Shaping a nanobody against an acyl carrier protein

A single phenylalanine stood out at this binding site, the only aromatic side chain on a helical surface of valines, isoleucines and polar residues. Next to the helix ran a loop rich in glycines and acidic side chains. The target was an acyl carrier protein from an Alphaproteobacteria bacterium, and the binder was a nanobody. All structures and outcomes described here were computed, and none was measured in a laboratory.

Target sequence: MSDIKDRVKDILAEECAVDRAALTNEARLDDVGISSVDMVQVIFAIEEEFGISIGDGDIGLEIETVGEVTDAVAKVIADAKAGA

Starting nanobody: QVQLQESGGGLVQAGGSLRLSCAKSGRPFSIAAMGWFRQAPGKEREFVAAIGKDGDSTNYADSVKGRFTILRDKGMNTAYLQMNSLEPEDTAVYYCAALDGDDPGGAFYLFWGQGTQVTVSS

Backbone model:
Amino acid sequence: MSDIKDRVKDILAEECAVDRAALTNEARLDDVGISSVDMVQVIFAIEEEFGISIGDGDIGLEIETVGEVTDAVAKVIADAKAGA
Amino acid sequence: QVQLQESGGGLVQAGGSLRLSCAKSGRPFSIAAMGWFRQAPGKEREFVAAIGKDGDSTNYADSVKGRFTILRDKGMNTAYLQMNSLEPEDTAVYYCAALDGDDPGGAFYLFWGQGTQVTVSS
């Protein structure tokens, strides 16, 4: 089974046209060329893929790295399962 | 409650132009990006265009590049989508979206408008 975090990295690479290998957890979004403009597409794709609404989750506001994106998404998905 | 309100939709002939507007209502907040999506009957909602908070960074779906231009006003609370050379395949409900937040660490929540219909007749 694919890890949720790996799938989120796949979405980032696909939607932003960046090298998947560059998306280490420590990589900064702006360093790999992912902007807030790109995040419009990314967040939409994530919500469609996982059937969630990120705005319903309690995520931190300190999203600067790829790992922080993947952690936030995994938390929202886990919270949605717990509430089901 | 914060809402996004689209306007400017309507019926236009193929080859024509239309400009959509999206305005944020309610209290001011920092908008990291605004964008447009569309959904044609029987199809999934798809990305059209997005613009960053400074108005310099833009992204477009391949299907609209060269025909559509996204713009953002100086107040950072209104986005426009200029649609030129419209074709029947552009017929869809167009939805405005916004990411709330400031750099760094902003912009993880998408807010959506209710949509405006664009119909392109042949």

Residues are numbered sequentially along each chain, without an antibody numbering scheme, and every edit was made to the nanobody. In the starting model, its framework residues Phe37, Arg45 and Trp112 surrounded the target's Phe44, while framework Phe47 and CDR2 Asn59 met the target's Gln41. Leu99, Phe108, Tyr109 and Leu110 of CDR3 covered more of the helix and the start of the neighbouring loop. This design served as the first running best.

Round 1 made Lys53Trp/Ala107Leu/Leu110Phe, which was expected to enhance affinity and became the running best. In CDR3, Leu110 had rested on the target's Val40, Ile43 and Phe44. Phe110 kept Val40 and Ile43, reached Gly55 and formed a backbone hydrogen bond with Gly57. Leu107 lay against the target's Gly60 and Glu62, where alanine had made no lasting contact. The pose shifted, and the binder's Phe108 gained a backbone bond to the target's Leu61, while Phe111 settled on Gly57. CDR2 position 53 had no stable contact before or after. Closer pairing of CDR3 with the target loop probably helped, although no single edit could be credited.

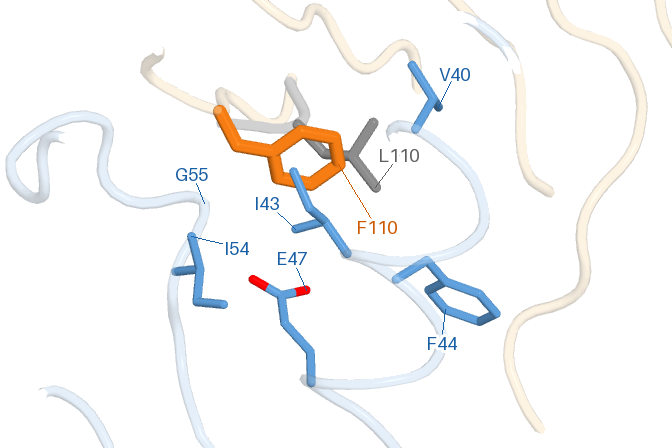
Leu110Phe near the target's Val40, Ile43, Phe44 and Gly55, with the old side chain in gray, the new one in orange and target residues in blue. Only one of the repeated predictions is pictured each time, with dashes for its possible hydrogen bonds; the text follows the consensus of the predictions, so the two can differ.

Round 2 tried Gly106Leu/Tyr109Leu in CDR3, and the calculation strongly disfavored it. Tyr109 had spread across the target's Asp58, Ile59 and Gly60, whereas Leu109 only grazed Gly57. Leu106 brushed the target's residues 61 to 63, adding little to the glycine's faint contact. Both backbone bonds gained in round 1 disappeared, suggesting that the tyrosine ring, the glycine's flexibility or both had helped hold the loops together.

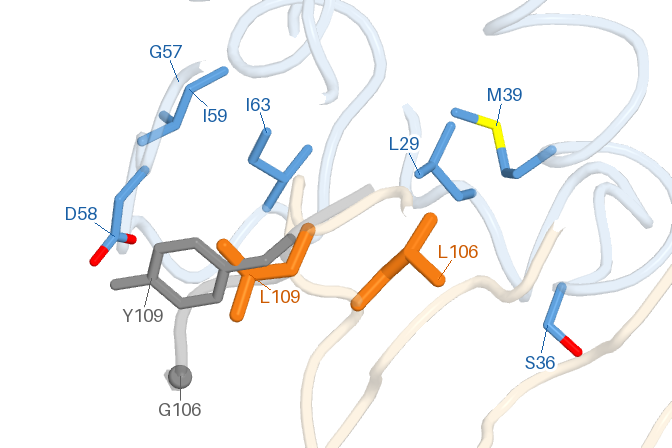
Tyr109Leu and Gly106Leu beside the target's Gly57, Asp58, Ile59 and Ile63.

In round 3, Ile51Phe/Leu107Lys was predicted to destabilize the complex. CDR2 position 51 only skimmed the target's Val37 with either side chain. Lys107 kept the leucine's contacts with Gly60 and Glu62 and added Leu61, but formed no salt bridge with the glutamate. These contacts did not explain the loss.

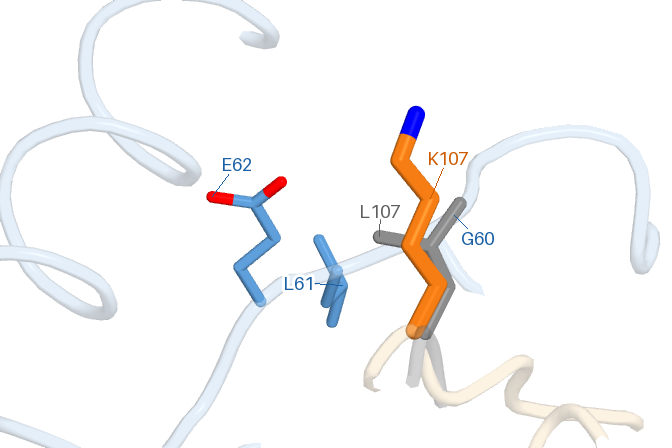
Leu107Lys alongside the target's Gly60, Leu61 and Glu62.

Round 4 brought Ala32Ile/Gly101Arg, which the calculation favored, and both edits were carried forward. In CDR3, Gly101 had made no persistent contact, but Arg101 formed a salt bridge with the target's Glu64. In CDR1, Ile32 gave up the alanine's backbone hydrogen bond to the target's Ser36 and only lightly touched it. The charge pair was the likelier source of the gain, since a long, positive side chain suits an acidic loop, but it was not tested alone.

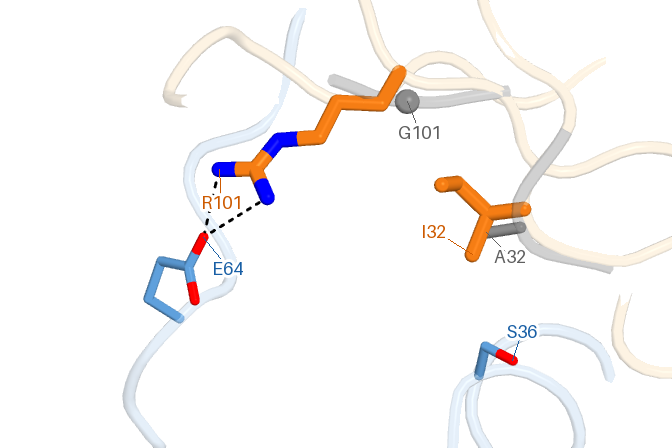
Ala32Ile and Gly101Arg with the target's Ser36 and Glu64.

Round 5, Leu99Ile/Leu107Glu/Phe110Val, was expected to reduce affinity sharply. The model could not place this variant reliably, so only the old contacts offered clues. Leu99 had sat loosely over the target helix, Leu107 on its residues 60 to 62, and Phe110 on Val40, Ile43 and Gly55. Valine may have been too small to replace the ring, and Glu107 may have been repelled by the target's Glu62.

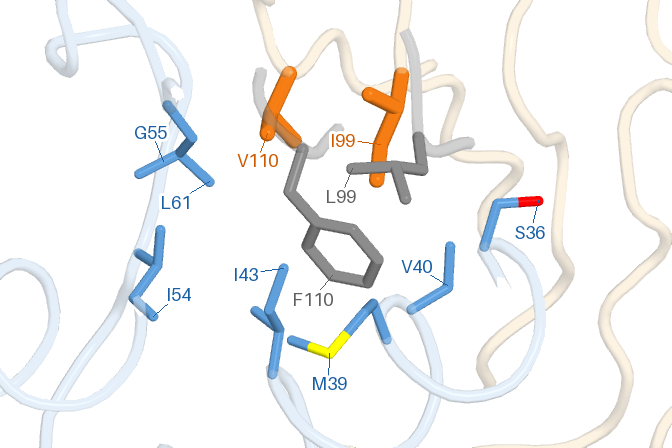
Phe110Val and Leu99Ile with the target's Ser36, Met39, Val40, Ile43 and Gly55.

The CDR3 edits of round 6, Phe108Tyr/Tyr109Thr/Phe111Tyr, were disfavored by the calculation. Tyr108 retained the backbone bond to the target's Leu61 and the packing on Ile63, and added a hydrogen bond to Glu64. Tyr111 stayed on the target's Gly57. Thr109, however, only brushed Ile59 and Gly60, which the tyrosine had covered. That lost packing plausibly outweighed the new hydrogen bond.

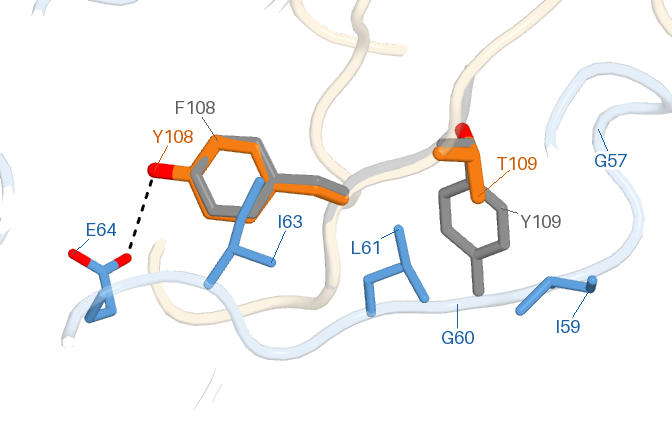
Phe108Tyr and Tyr109Thr near the target's Ile59, Gly60, Leu61, Ile63 and Glu64.

For round 7, Ile51Pro/Phe110Ile was predicted to destabilize the complex severely. No dependable pose emerged. Isoleucine is hydrophobic, but it may not have spanned the gap from the target's Val40 and Ile43 to Gly55 as Phe110 had. Ile51 had scarcely touched the target, yet a proline there would remove a backbone hydrogen-bond donor and could have disturbed the nanobody's own fold.

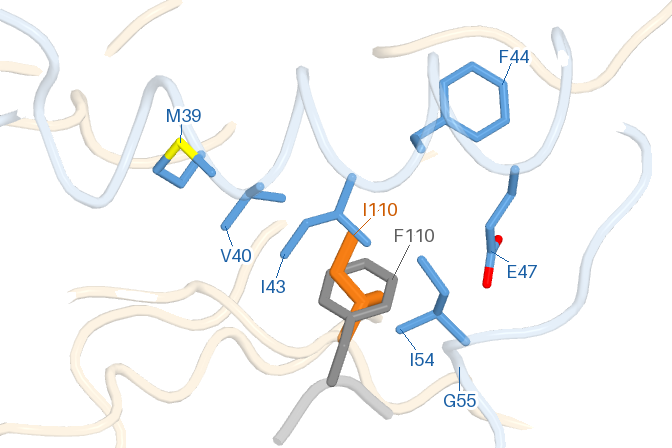
Phe110Ile, laid onto the earlier design's pose, among the target's Val40, Ile43, Phe44 and Gly55.

Round 8 introduced Gly52Leu/Phe111Leu, with a large expected drop in affinity. Again the binding position was left uncertain. Gly52 of CDR2 had lain just within reach of the target's Ser36 and Val37, and Phe111 had covered its Gly57. A branched leucine might have fitted poorly at the first site or covered the second less well, but without a trustworthy structure neither idea could be checked.

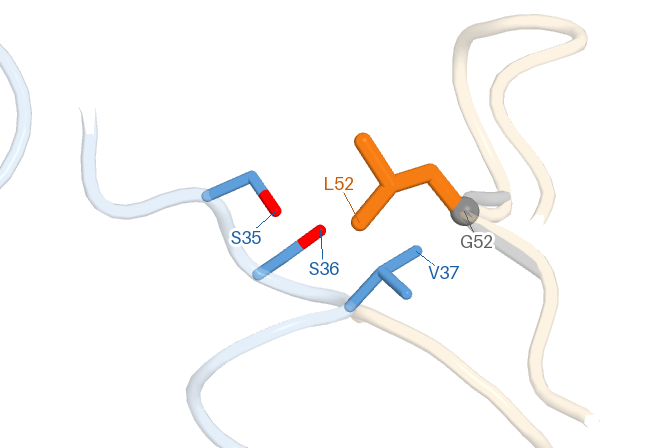
Gly52Leu, laid onto the earlier design's pose, next to the target's Ser35, Ser36 and Val37.

In round 9 the calculation heavily disfavored Tyr109Thr/Phe110Ser. This variant also lacked a convincing pose. Small polar side chains replaced neighbouring rings that had covered the target's Ile59 and Gly60 on one side and Val40, Ile43 and Gly55 on the other. Thr109 had still allowed a pose in round 6, which pointed to the added loss of Phe110 as particularly costly.

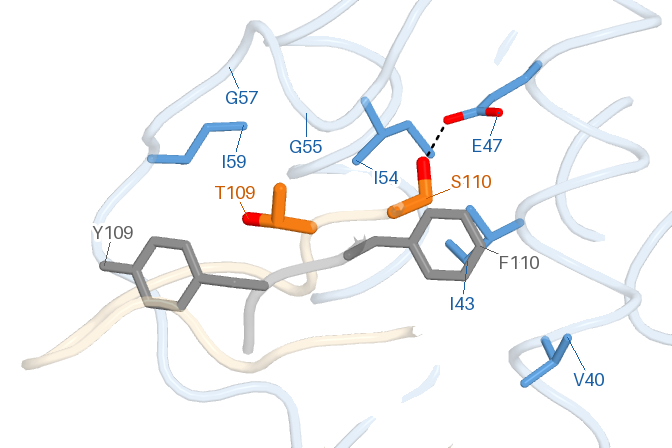
Phe110Ser and Tyr109Thr with the target's Val40, Ile43, Gly55, Gly57 and Ile59.

Round 10 combined Thr58Asn/Leu107Ile/Tyr109Asn and was predicted to make the complex much less stable. CDR2 position 58 had no regular contact in either form. Ile107 held the target's Gly60 and Glu62 but lost Leu61, and Asn109 kept only a trace of the tyrosine's contact, at Gly60. As in round 2, losing the ring at 109 coincided with losing the backbone bond from Phe110 to the target's Gly57, so the tyrosine may have steadied its neighbour.

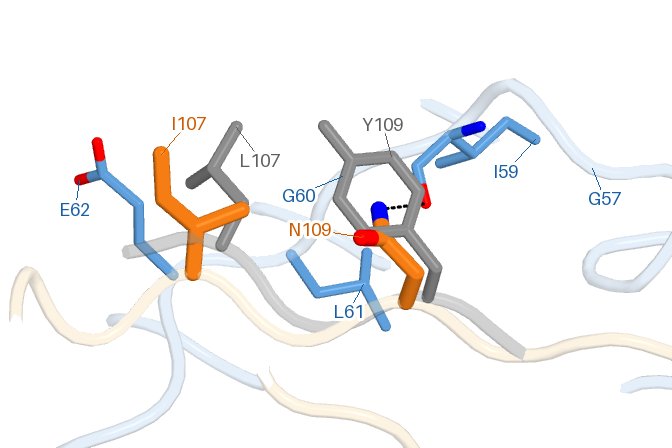
Leu107Ile and Tyr109Asn along the target's Ile59, Gly60, Leu61 and Glu62.

With Ile51Ala/Phe108Leu, round 11 was expected to reduce affinity. Ala51 remained at the fringe of the target's Val37. Leu108 preserved the bond to Leu61, which uses only backbone atoms, and still packed on Ile63. However, the binder's Arg101 lost its salt bridge with Glu64, hinting that the ring at 108 had helped to organize that corner of the interface.

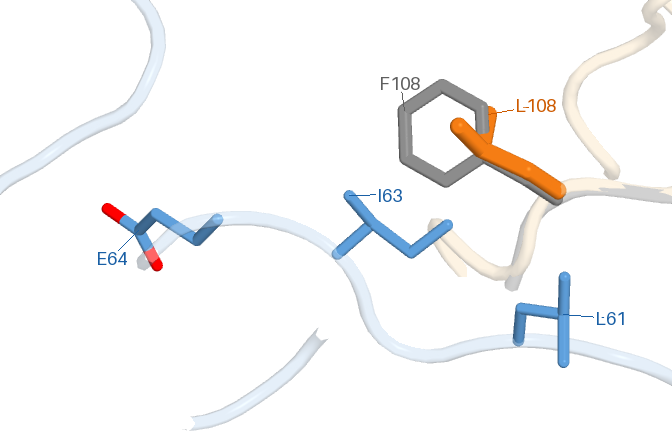
Phe108Leu beside the target's Leu61, Ile63 and Glu64.

Round 12 tested Asn59Leu/Leu107Ile/Phe110Arg, which was strongly disfavored by the calculation. Leu59 exchanged a hydrogen bond to the target's Gln41 for packing on Val37 and Gln41, and Ile107 lost Glu62. Arg110 formed a salt bridge with the target's Glu47 and hydrogen bonds to the backbone of Ile54, Gly55 and Gly57, but abandoned Val40 and Ile43. Meanwhile, the binder's Trp112 lost its own hydrogen bonds to Glu47 and Gly55. The arginine seemed to take over a neighbour's partners while giving up hydrophobic packing, a reminder that new polar contacts can be a poor trade.

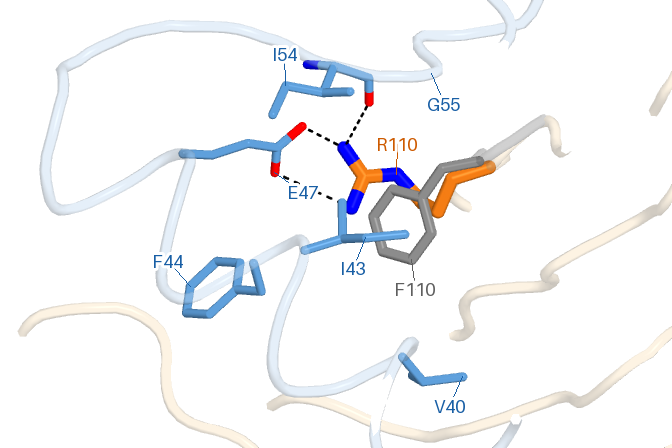
Phe110Arg among the target's Val40, Ile43, Glu47, Ile54 and Gly55.

A less stable complex was predicted for round 13, Ile32Trp/Phe111Leu. Trp32 packed on the target's Ser36 and restored the backbone hydrogen bond there, while Leu111 still lay on Gly57. The contacts gave no clear reason for the decline. Because Leu111 allowed a pose here, Gly52Leu became the stronger suspect for the larger loss in round 8.

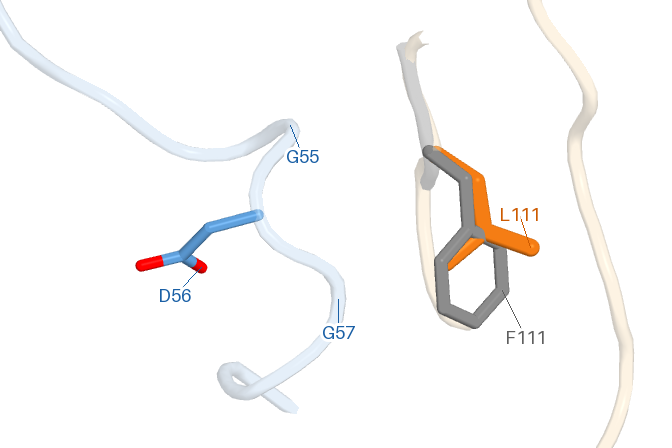
Phe111Leu next to the target's Gly55, Asp56 and Gly57.

Round 14 made Leu99Trp/Phe108Asp, and affinity was expected to fall steeply. Trp99 pressed on the target's Ser36 and Met39, which leucine had only skimmed, but Phe110 lost its packing on Val40 and Gly55. Asp108 kept the contacts with Leu61 and Ile63, yet the salt bridge from Arg101 to Glu64 disappeared. The tryptophan may have crowded Phe110, and aspartate probably sat poorly beside a hydrophobic residue in an acidic loop.

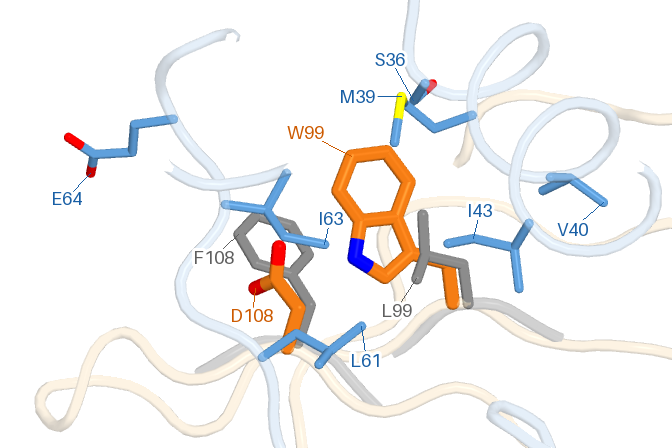
Phe108Asp and Leu99Trp near the target's Ser36, Met39, Val40, Ile63 and Glu64.

Round 15, Gly52Glu/Asp100Leu, was predicted to stabilize the complex and became the running best. Glu52 touched the target's Ser36 and Val37 as lightly as glycine had, and CDR3 position 100 made no lasting contact as either residue. Elsewhere, Phe111 gained packing on the target's Asp56. The contacts explained little, though removing the aspartate may have altered the shape of CDR3 or eased repulsion from the acidic loop. Position 52 evidently had room for a side chain, so size alone could not account for round 8.

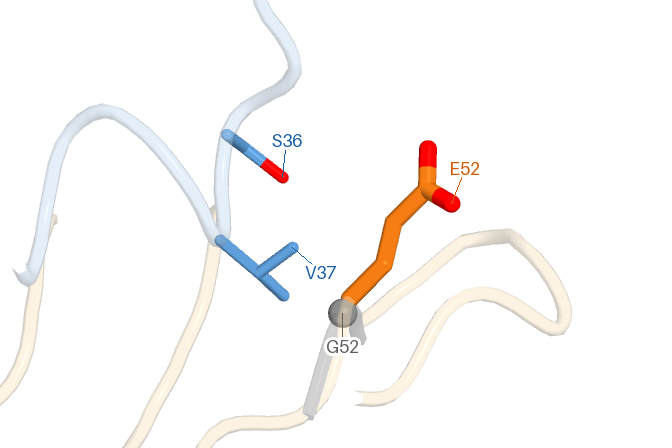
Gly52Glu beside the target's Ser36 and Val37.

In round 16, Ile32Val/Leu107Arg/Phe108Ile was disfavored. Val32 stayed at the edge of the target's Ser36. Arg107 kept Gly60 and Leu61 but lost Glu62, despite their opposite charges. Ile108 retained the contacts with Leu61 and Ile63, but the Arg101 salt bridge broke, as it had in the other variants without a ring at 108, and this likely contributed to the decline.

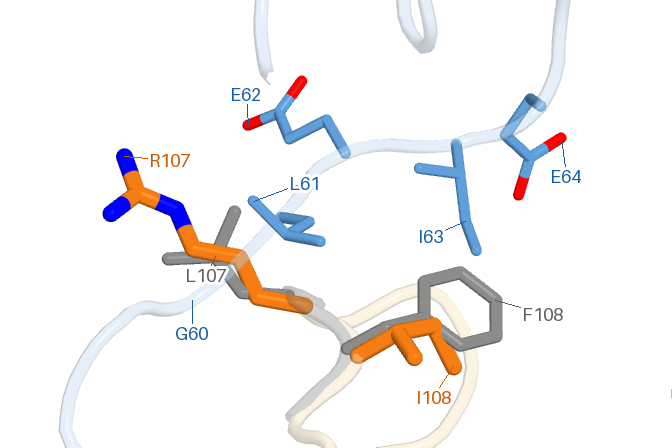
Phe108Ile and Leu107Arg along the target's residues Gly60 to Glu64.

Round 17 tried Leu99Tyr/Tyr109Phe, which was expected to reduce affinity. Tyr99 packed on the target's Ser36, Met39 and Ile63, but lost the leucine's light contacts with Val40 and Ile43. Phe109 covered Ile59 and Gly60 just as tyrosine had. The contacts did not settle whether the bulk at 99 or the missing hydroxyl at 109 was responsible.

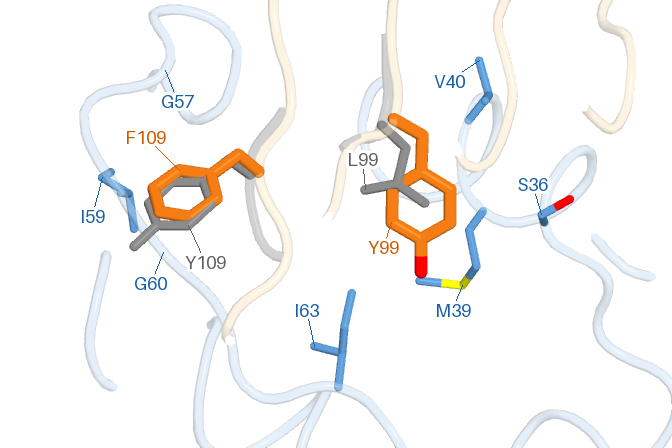
Leu99Tyr and Tyr109Phe with the target's Ser36, Met39, Val40, Ile59 and Gly60.

The best design overall was the one from round 15, carrying Ala32Ile/Gly52Glu/Lys53Trp/Asp100Leu/Gly101Arg/Ala107Leu/Leu110Phe. The calculation favored it far above the start and modelled its interface with confidence.

Final nanobody: QVQLQESGGGLVQAGGSLRLSCAKSGRPFSIIAMGWFRQAPGKEREFVAAIEWDGDSTNYADSVKGRFTILRDKGMNTAYLQMNSLEPEDTAVYYCAALLRDDPGGLFYFFWGQGTQVTVSS

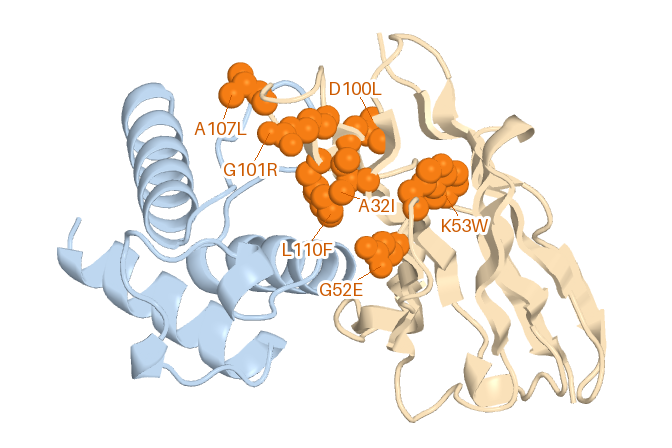
The whole final complex, with the target in pale blue, the binder in pale orange and side chains that differ from the start as orange spheres.

The predictions favored a binder that gripped the target's helix and loop together. On the helix, the binder's Phe37, Arg45 and Trp112 enclosed Phe44, Trp112 hydrogen-bonded to Glu47, and Phe47 and Asn59 met Gln41. Along the loop, binder positions 108, 110 and 112 made backbone bonds to Leu61, Gly57 and Gly55. The favored side chains were phenylalanine at 110 over the target's Val40 and Ile43, tyrosine at 109 over Ile59 and Gly60, and phenylalanine at 108 and 111. Flat rings probably suited this loop because its glycines left the backbone accessible. Leucine at 107 and an arginine at 101 reaching the target's Glu64 completed the pattern.

The predictions went against variants with smaller or charged replacements for those rings, charges at 107, bulky aromatics at 99, or changes to Ile51, although each of these came with other edits. One possible liability remained untested, since the binder's framework Glu44 lay close to the like charge of the target's Glu48.